# A minibinder against a Methanococcus ribosomal-protein-alanine N-acetyltransferase

The target was a ribosomal-protein-alanine N-acetyltransferase from Methanococcus, or possibly one domain of it, and the binder was a 75-residue miniprotein.

Target sequence: MEKVVIRNARKNDINEIMNIEYDSFDEGISESRNAFLNRILTFSDGFLVLEVNSKVSGYISSEIWEYLENIDEKMFDLDHDIKKVHNSNGSELYVSSIGVLKEHRKKGYGNLLFTELIKRITKKYKISSMILTVSEKWNDAIKLYEKNGFKEISRIKEFFEDDECSDGILMRKYI

Starting binder: MADLTTEERKAAQRELAAKAAEILADSGDEDGELTIFPKKNSIPVNFKTADEEAAERLDAVVDEMDKIRPRRRRR

Computed backbone of the complex, before any changes:
Amino acid sequence: MEKVVIRNARKNDINEIMNIEYDSFDEGISESRNAFLNRILTFSDGFLVLEVNSKVSGYISSEIWEYLENIDEKMFDLDHDIKKVHNSNGSELYVSSIGVLKEHRKKGYGNLLFTELIKRITKKYKISSMILTVSEKWNDAIKLYEKNGFKEISRIKEFFEDDECSDGILMRKYI
Amino acid sequence: MADLTTEERKAAQRELAAKAAEILADSGDEDGELTIFPKKNSIPVNFKTADEEAAERLDAVVDEMDKIRPRRRRR
Repeated sequence: MEKVVIRNARKNDINEIMNIEYDSFDEGISESRNAFLNRILTFSDGFLVLEVNSKVSGYISSEIWEYLENIDEKMFDLDHDIKKVHNSNGSELYVSSIGVLKEHRKKGYGNLLFTELIKRITKKYKISSMILTVSEKWNDAIKLYEKNGFKEISRIKEFFEDDECSDGILMRKYI
Repeated sequence: MADLTTEERKAAQRELAAKAAEILADSGDEDGELTIFPKKNSIPVNFKTADEEAAERLDAVVDEMDKIRPRRRRR
């Protein structure tokens, strides 16, 4: 039986987080070391890591936005500066990234990270909604978000710089 | 720089990876690590070191690598 622990990320987790990032995402989609450091330092309550047998094996990152019905798609840019947009008094939680090491996928750990984030954030912050983007090609991630109550609200044409220039699906959940 | 071919980008990243290895070797941190992740269009690297001066220099190398990667969008 694997020992699973979820906790707030610390600055010293950055190397393990970048291993997960490069394991999980193509080079056109993976985000920079500096972006993840800024997220940990700016909003540690919204940045969780999952340990399997004491080894950091998954993460989820987020930030709080002021709610807007119509959101500028630039808000979803990779590597955007969390310090410029995060507002602890906002009411919408943006889930910016989630990753799990390949050897630990299909064990429900992505869902566990997601549900634990919601639980911890809603206990401490006044969140009324959550928002994210996902590639139209990531069917398992889309199913995960739908299972957690997210619904598609729009699409951003050719949002991702993969070979197919896939659309980004904008999904929102009201709490 | 935005117009680098895949091969030109990888060649530049190989040079940066060699620079990272030199920085780590010069630090004397025998427990230091350099990890290379070969991808279709790039060769990102990650590092681990307890030497703070080396870490600052390695951060700069990673920043240079990030500047020559393909354009990125949210997934």

Nothing here was measured: every structure and every effect on binding is a prediction.

The site spanned a target helix carrying N15, N19 and Y22, an acidic loop around E27, a helix carrying R33, and a distant loop around E161. The binder laid two strands against the first helix, set its second helix beside R33, and trailed an arginine-rich tail toward E161. Each mutant was compared with the reference, meaning the best design up to that point.

## Strands, second helix and tail

The first mutant was V45→P + R72→K. V45, in the second strand, only grazed the target's Y22, while the backbone of R72, in the tail, hydrogen-bonded to the target's E161. After these substitutions, the binder was predicted to hold on more loosely than the reference. It could not be placed reliably, so neither substitution could be singled out, and the starting design stayed.

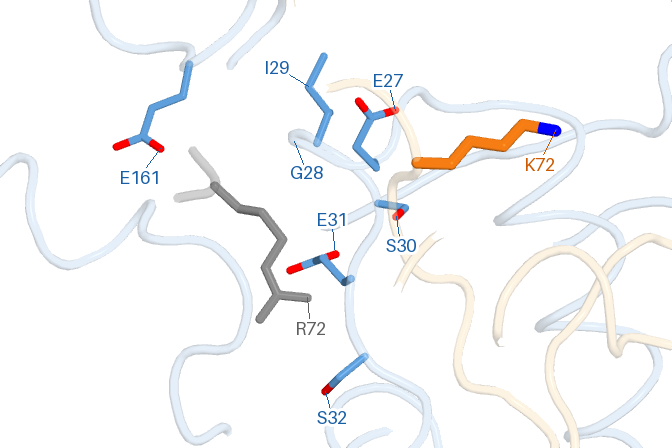
R72→K, overlaid on the earlier pose near the target's E27 to S32 and E161, with the old side chain gray, the new one orange and target residues blue. Only one of the repeated predictions is pictured each time, with dashes for its possible hydrogen bonds; the description keeps to bonds found in a majority of the models.

A55→D changed a position in the second helix that had no lasting contact with the target. With it, the binder appeared in the model to bind about as tightly, and it was not kept. The aspartate only brushed the target's R33, probably too lightly for the opposite charges to matter.

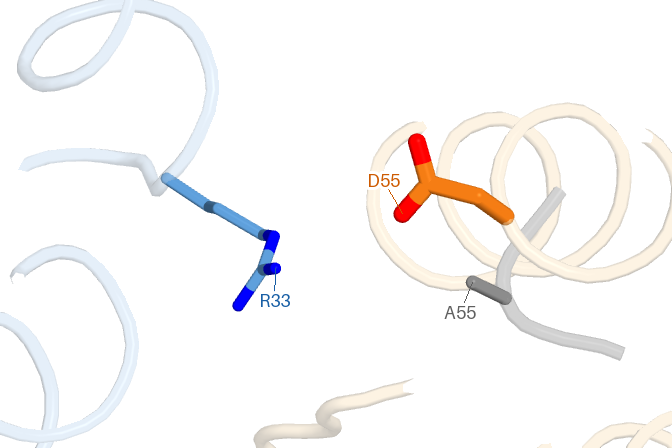
A55→D beside the target's R33.

K39→R lay in the loop between the strands, where the lysine hydrogen-bonded to the backbone of the target's Y22 and rested against E27. Predicted binding was flat, so the lysine stayed. The arginine kept the E27 contact but bonded instead to the target's S30 and the backbones of F25 and D26, apparently an even exchange.

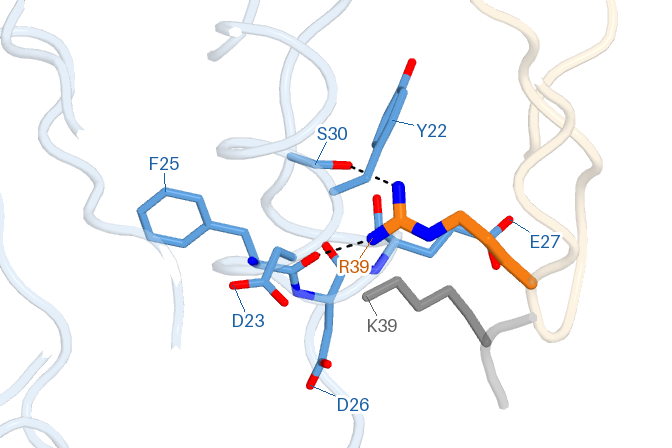
K39→R among the target's Y22, F25, D26, E27 and S30.

In S42→E + R75→M, the old serine just reached the target's E27, and the terminal arginine had no settled partner. The mutant was expected to grip about as well as the reference, and was set aside. The glutamate lay against E27, like charge beside like, while the methionine skimmed the target's D77 and I156 to E158. Any separate effects could not be told apart.

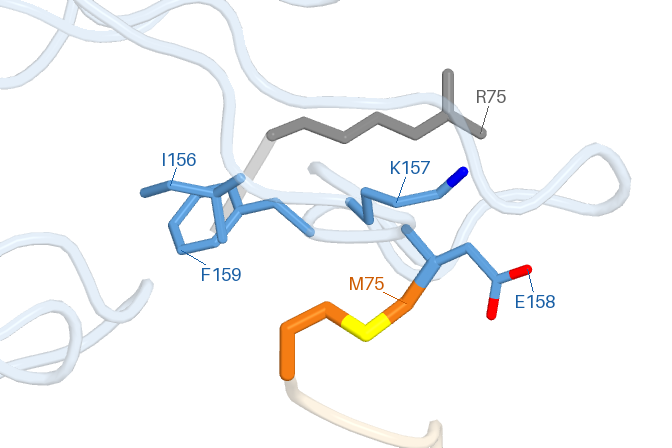
R75→M near the target's I156 to F159, with the old binder overlaid on the new pose.

I36→V shortened a first-strand side chain that made no persistent target contact. Computed affinity was essentially unchanged, and the isoleucine remained. The valine did not engage the target either, which probably explains the indifference.

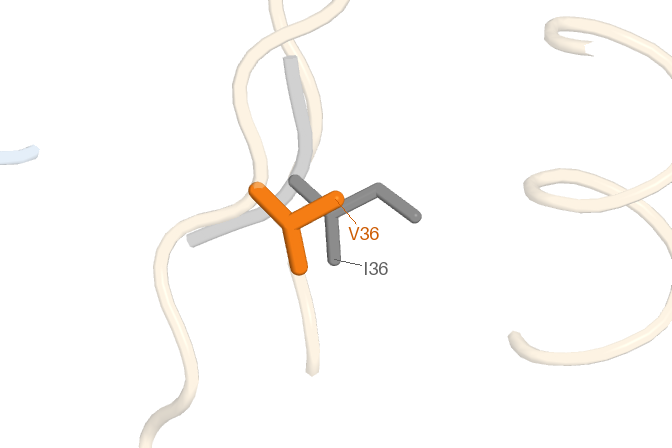
I36→V, with no target residue near enough to draw.

## Around the target's Y22 and E27

P44→L altered a second-strand residue that sat against the target's Y22. Here predicted binding went up, and the mutant became the reference. Leucine also lay on Y22, and the gain came despite the loss of a salt bridge from the binder's K40 to the target's D163. A larger hydrophobic side chain may cover the aromatic ring better, and removing proline may also suit the strand.

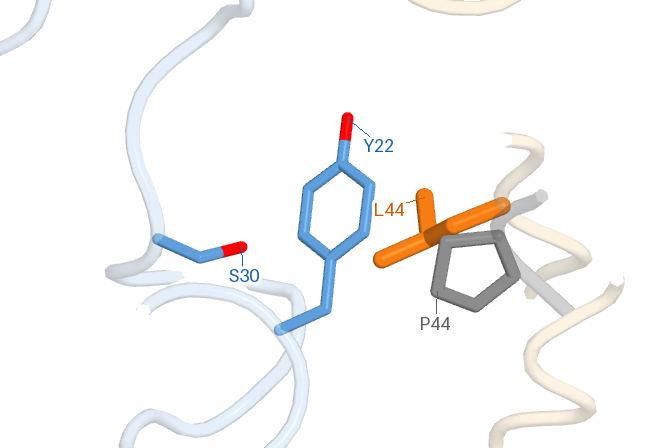
P44→L with the target's Y22 and S30.

K39→R was then tested on this background, the lysine still touching the target's Y22 backbone and E27. The binder was now predicted to hold on more tightly, and the arginine was carried forward. Its own contacts matched the lysine's, so they do not explain the gain. Elsewhere, the binder's R73 gained a backbone-to-backbone hydrogen bond with the target's L78, while F37 lost the target's N19 and R72 lost its backbone bond to E161. The value of this substitution seemed to depend on its context.

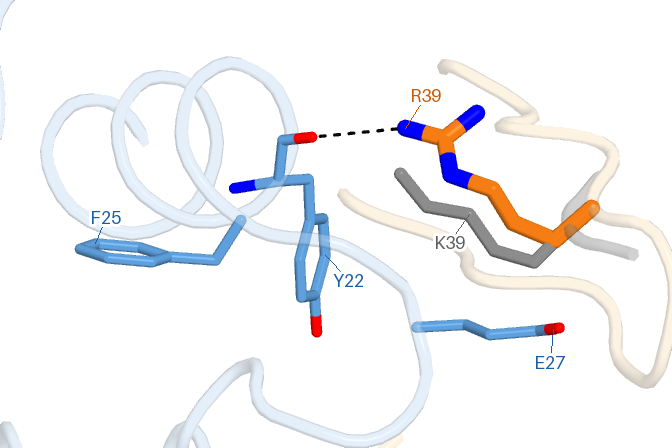
K39→R next to the target's Y22, F25 and E27.

R69→L replaced an arginine at the base of the tail that hydrogen-bonded to the backbones of the target's E27 and S30 and leaned on S30. With leucine, the modelled binder bound less tightly, and R69 was retained. Leucine found no stable contact, and the bond between the binder's R73 and the target's L78 disappeared. The loop's backbone carbonyls probably need a long hydrogen-bond donor here.

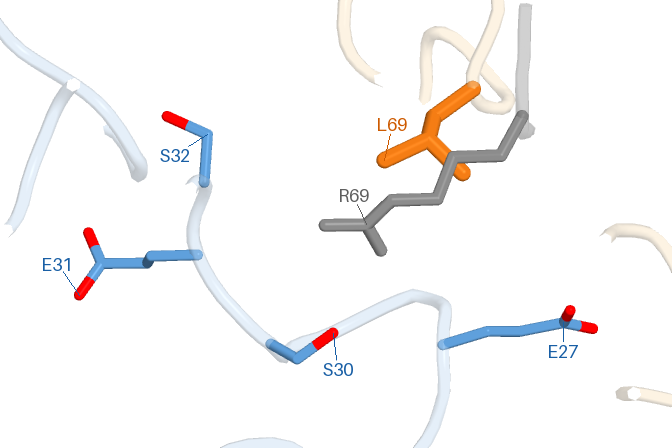
R69→L facing the target's E27, S30, E31 and S32.

## Against the N15 and R33 helices

N46→R changed a second-strand asparagine that hydrogen-bonded to the target's N19, R33 and N15 backbone. Predicted binding fell steeply, and the substitution was dropped. No dependable pose emerged. The short amide can both donate and accept hydrogen bonds, whereas arginine probably overfilled the space and brought positive charge up against R33.

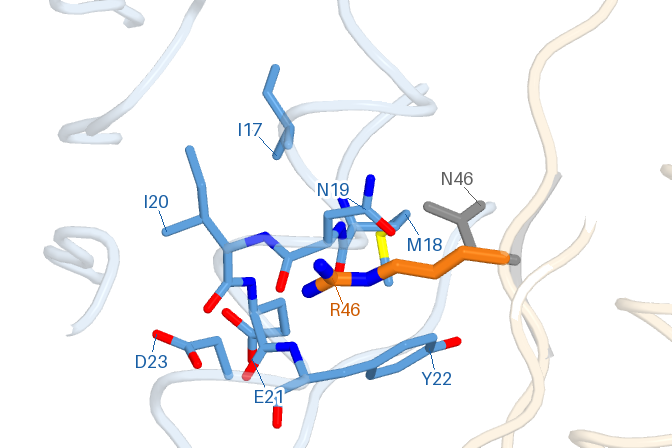
N46→R, overlaid on the earlier pose beside the target's I17 to D23.

V62→F enlarged a second-helix residue that lay against the target's R33. The mutant was expected to hold on more loosely, so valine stayed. Phenylalanine still met R33, but its neighbours rearranged. The binder's D66 left the target's S32 for N34, R69 picked up S32 but lost the E27 backbone, and R71 lost a salt bridge to D79. The ring may have been too bulky to leave the helix seated as before.

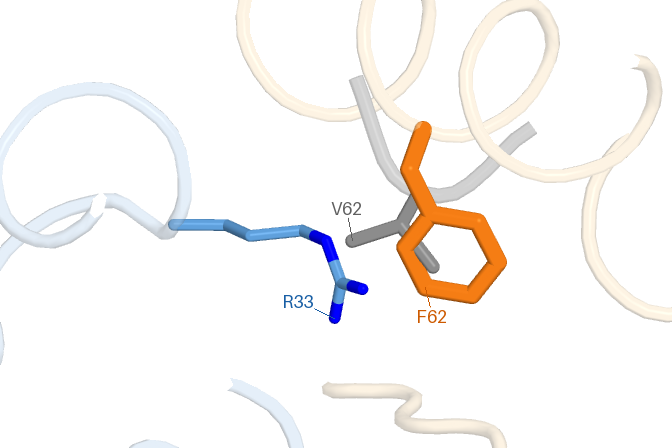
V62→F against the target's R33.

V45→S made polar the strand position that only grazed the target's Y22. In the model, the binder bound less tightly, and the reference stood. The serine's backbone did hydrogen-bond to Y22, but the binder's R39 lost its bond to that residue, and the F47 backbone switched from the target's N15 to R33. These exchanges do not clearly explain the decline.

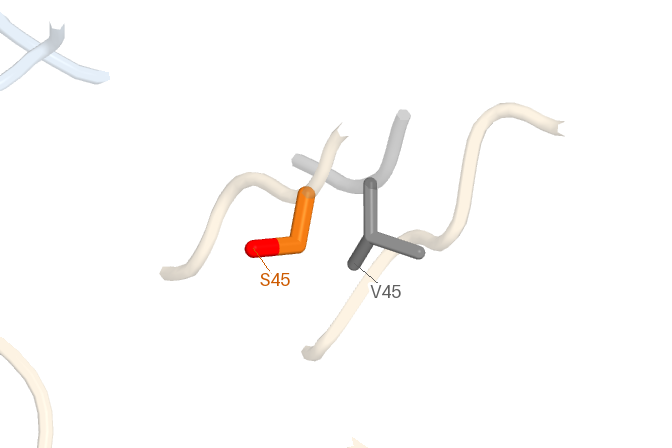
V45→S, with no target residue within drawing range.

## The G28 loop and E161

R72→K was next tried alone. By now the arginine paired backbone to backbone with the target's G28, lay against I29 and E161, and hydrogen-bonded to the E161 backbone. Predicted binding rose, and this became the reference. Lysine kept those contacts except the hydrogen bond to E161, so no added interaction explains the gain. A slimmer cation may simply have fitted better between the two target loops.

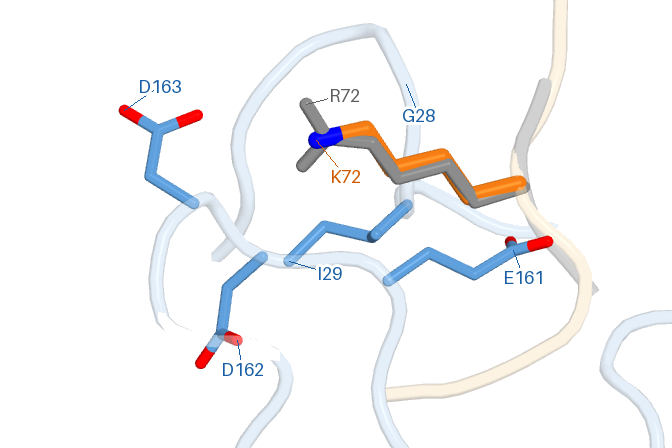
R72→K between the target's G28 and I29 and its E161 to D163.

S42→E was also tried alone, the serine now hydrogen-bonding to the target's E27 through both backbone and side chain. The computed grip was far looser, and serine was retained. Glutamate lost those bonds and pressed its negative charge against E27. Although the binder's K40, N41 and R69 gained contacts, R71 lost the target's D79, and K72 lost G28 and E161. Repulsion is a likely cause; it may have cost less in the earlier double mutant because the serine then had little to lose.

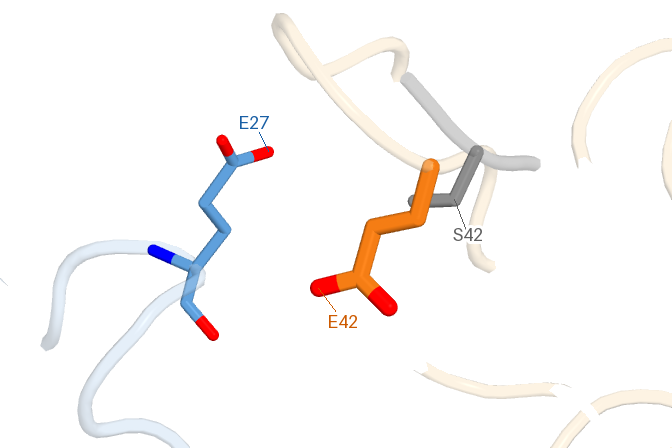
S42→E next to the target's E27.

## The R33 face and the binder's tail

V45→P + D59→F combined a change at the valine skimming the target's Y22 with removal of a second-helix salt bridge to R33. With both, the binder was predicted to bind more tightly, and both were carried forward. The proline backbone hydrogen-bonded to Y22, necessarily through its carbonyl, and phenylalanine settled against the target's N34 and L37. The binder's L44 also reached E27, N46 added a bond to N15, and the F47 backbone bonded to R33. New hydrophobic packing and a stiffer strand may both have helped, but neither substitution was tested alone.

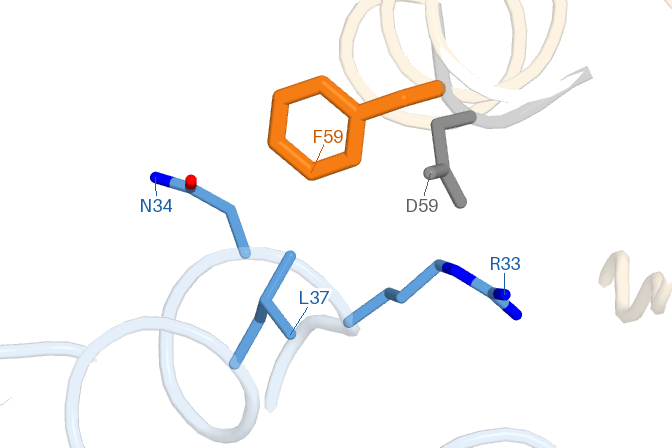
D59→F with the target's R33, N34 and L37.

D66→H + R75→A changed the second helix and the tail. D66 touched the target's S32 and bonded to the R33 backbone. R75 had by now nestled among the target's F25, I29, E31 and L78, with salt bridges to E21 and E31 and hydrogen bonds to S97 and the I29 backbone. Predicted binding dropped sharply, and the pair was rejected. The complex could not be modelled with confidence. Emptying that acidic pocket is a plausible cause, though the histidine may share the blame.

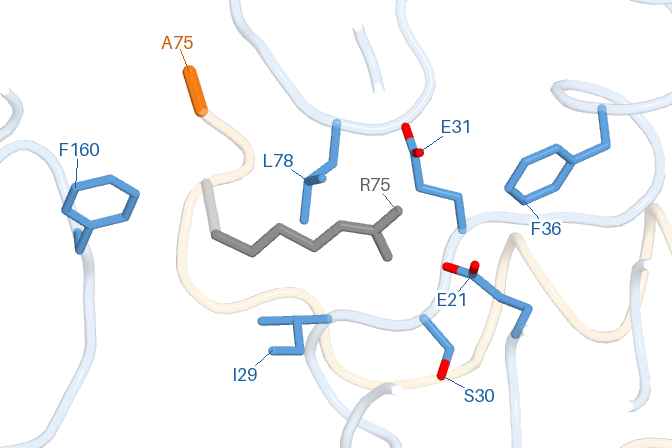
R75→A, overlaid on the earlier pose among the target's E21, I29, E31, F36, L78 and F160.

F37→R + F59→Y replaced two phenylalanines, the first resting on the target's Y22 and the second on N34 and L37. This binder was expected to hold on far more loosely, and the reference was unchanged. Its placement was uncertain. Both substitutions added polarity at packed positions, which may have been costly, but their shares could not be separated.

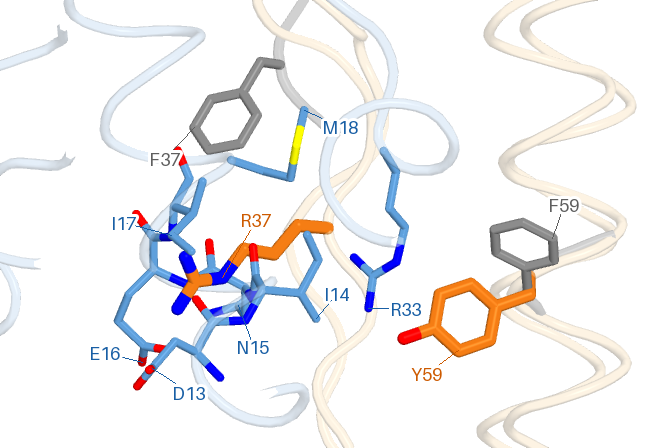
F37→R + F59→Y, overlaid on the earlier pose near the target's D13 to M18 and R33.

## The whole interface

The best design carried K39→R + P44→L + V45→P + D59→F + R72→K. It was predicted to bind far better than the start, with a confidently modelled interface.

Final binder: MADLTTEERKAAQRELAAKAAEILADSGDEDGELTIFPRKNSILPNFKTADEEAAERLFAVVDEMDKIRPRKRRR

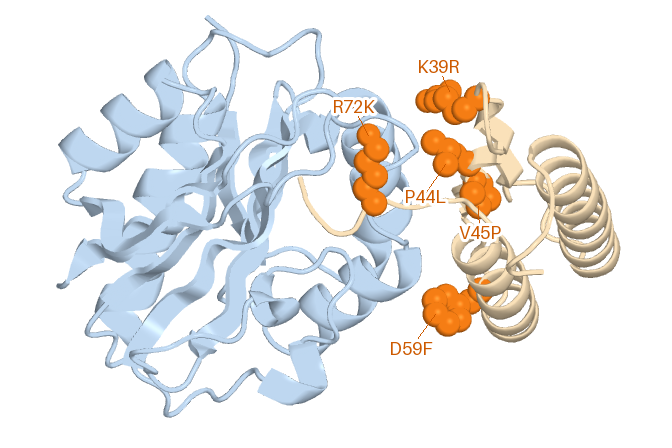
The final complex, with the target pale blue, the binder pale orange and the side chains that differ from the start as orange spheres.

## What the target wants

Against the target's helices, the predictions favor hydrophobic side chains around a polar centre. The binder's F37 and L44 covered the target's Y22, F59 met N34 and L37, and a compact V62 rested on R33. At the centre, N46 bridged the target's N15, N19 and R33. Proline at 45 and phenylalanine at 59 were supported only as a pair.

Along the acidic loops, they favor hydrogen-bond donors and positive charge: the binder's R39, N41 and S42 around E27, R69 on the loop backbone, lysine at 72, and tail arginines reaching the target's D77, D79, E21 and E31.

They argue against arginine at binder position 46, glutamate at 42, phenylalanine at 62, leucine at 69 and serine at 45. The paired changes at 37 and 59, and at 66 and 75, are also best avoided. The substitutions tried at 36 and 55 made little predicted difference. Several others fared differently when their background or partner changed, so a result is best rechecked as the interface shifts.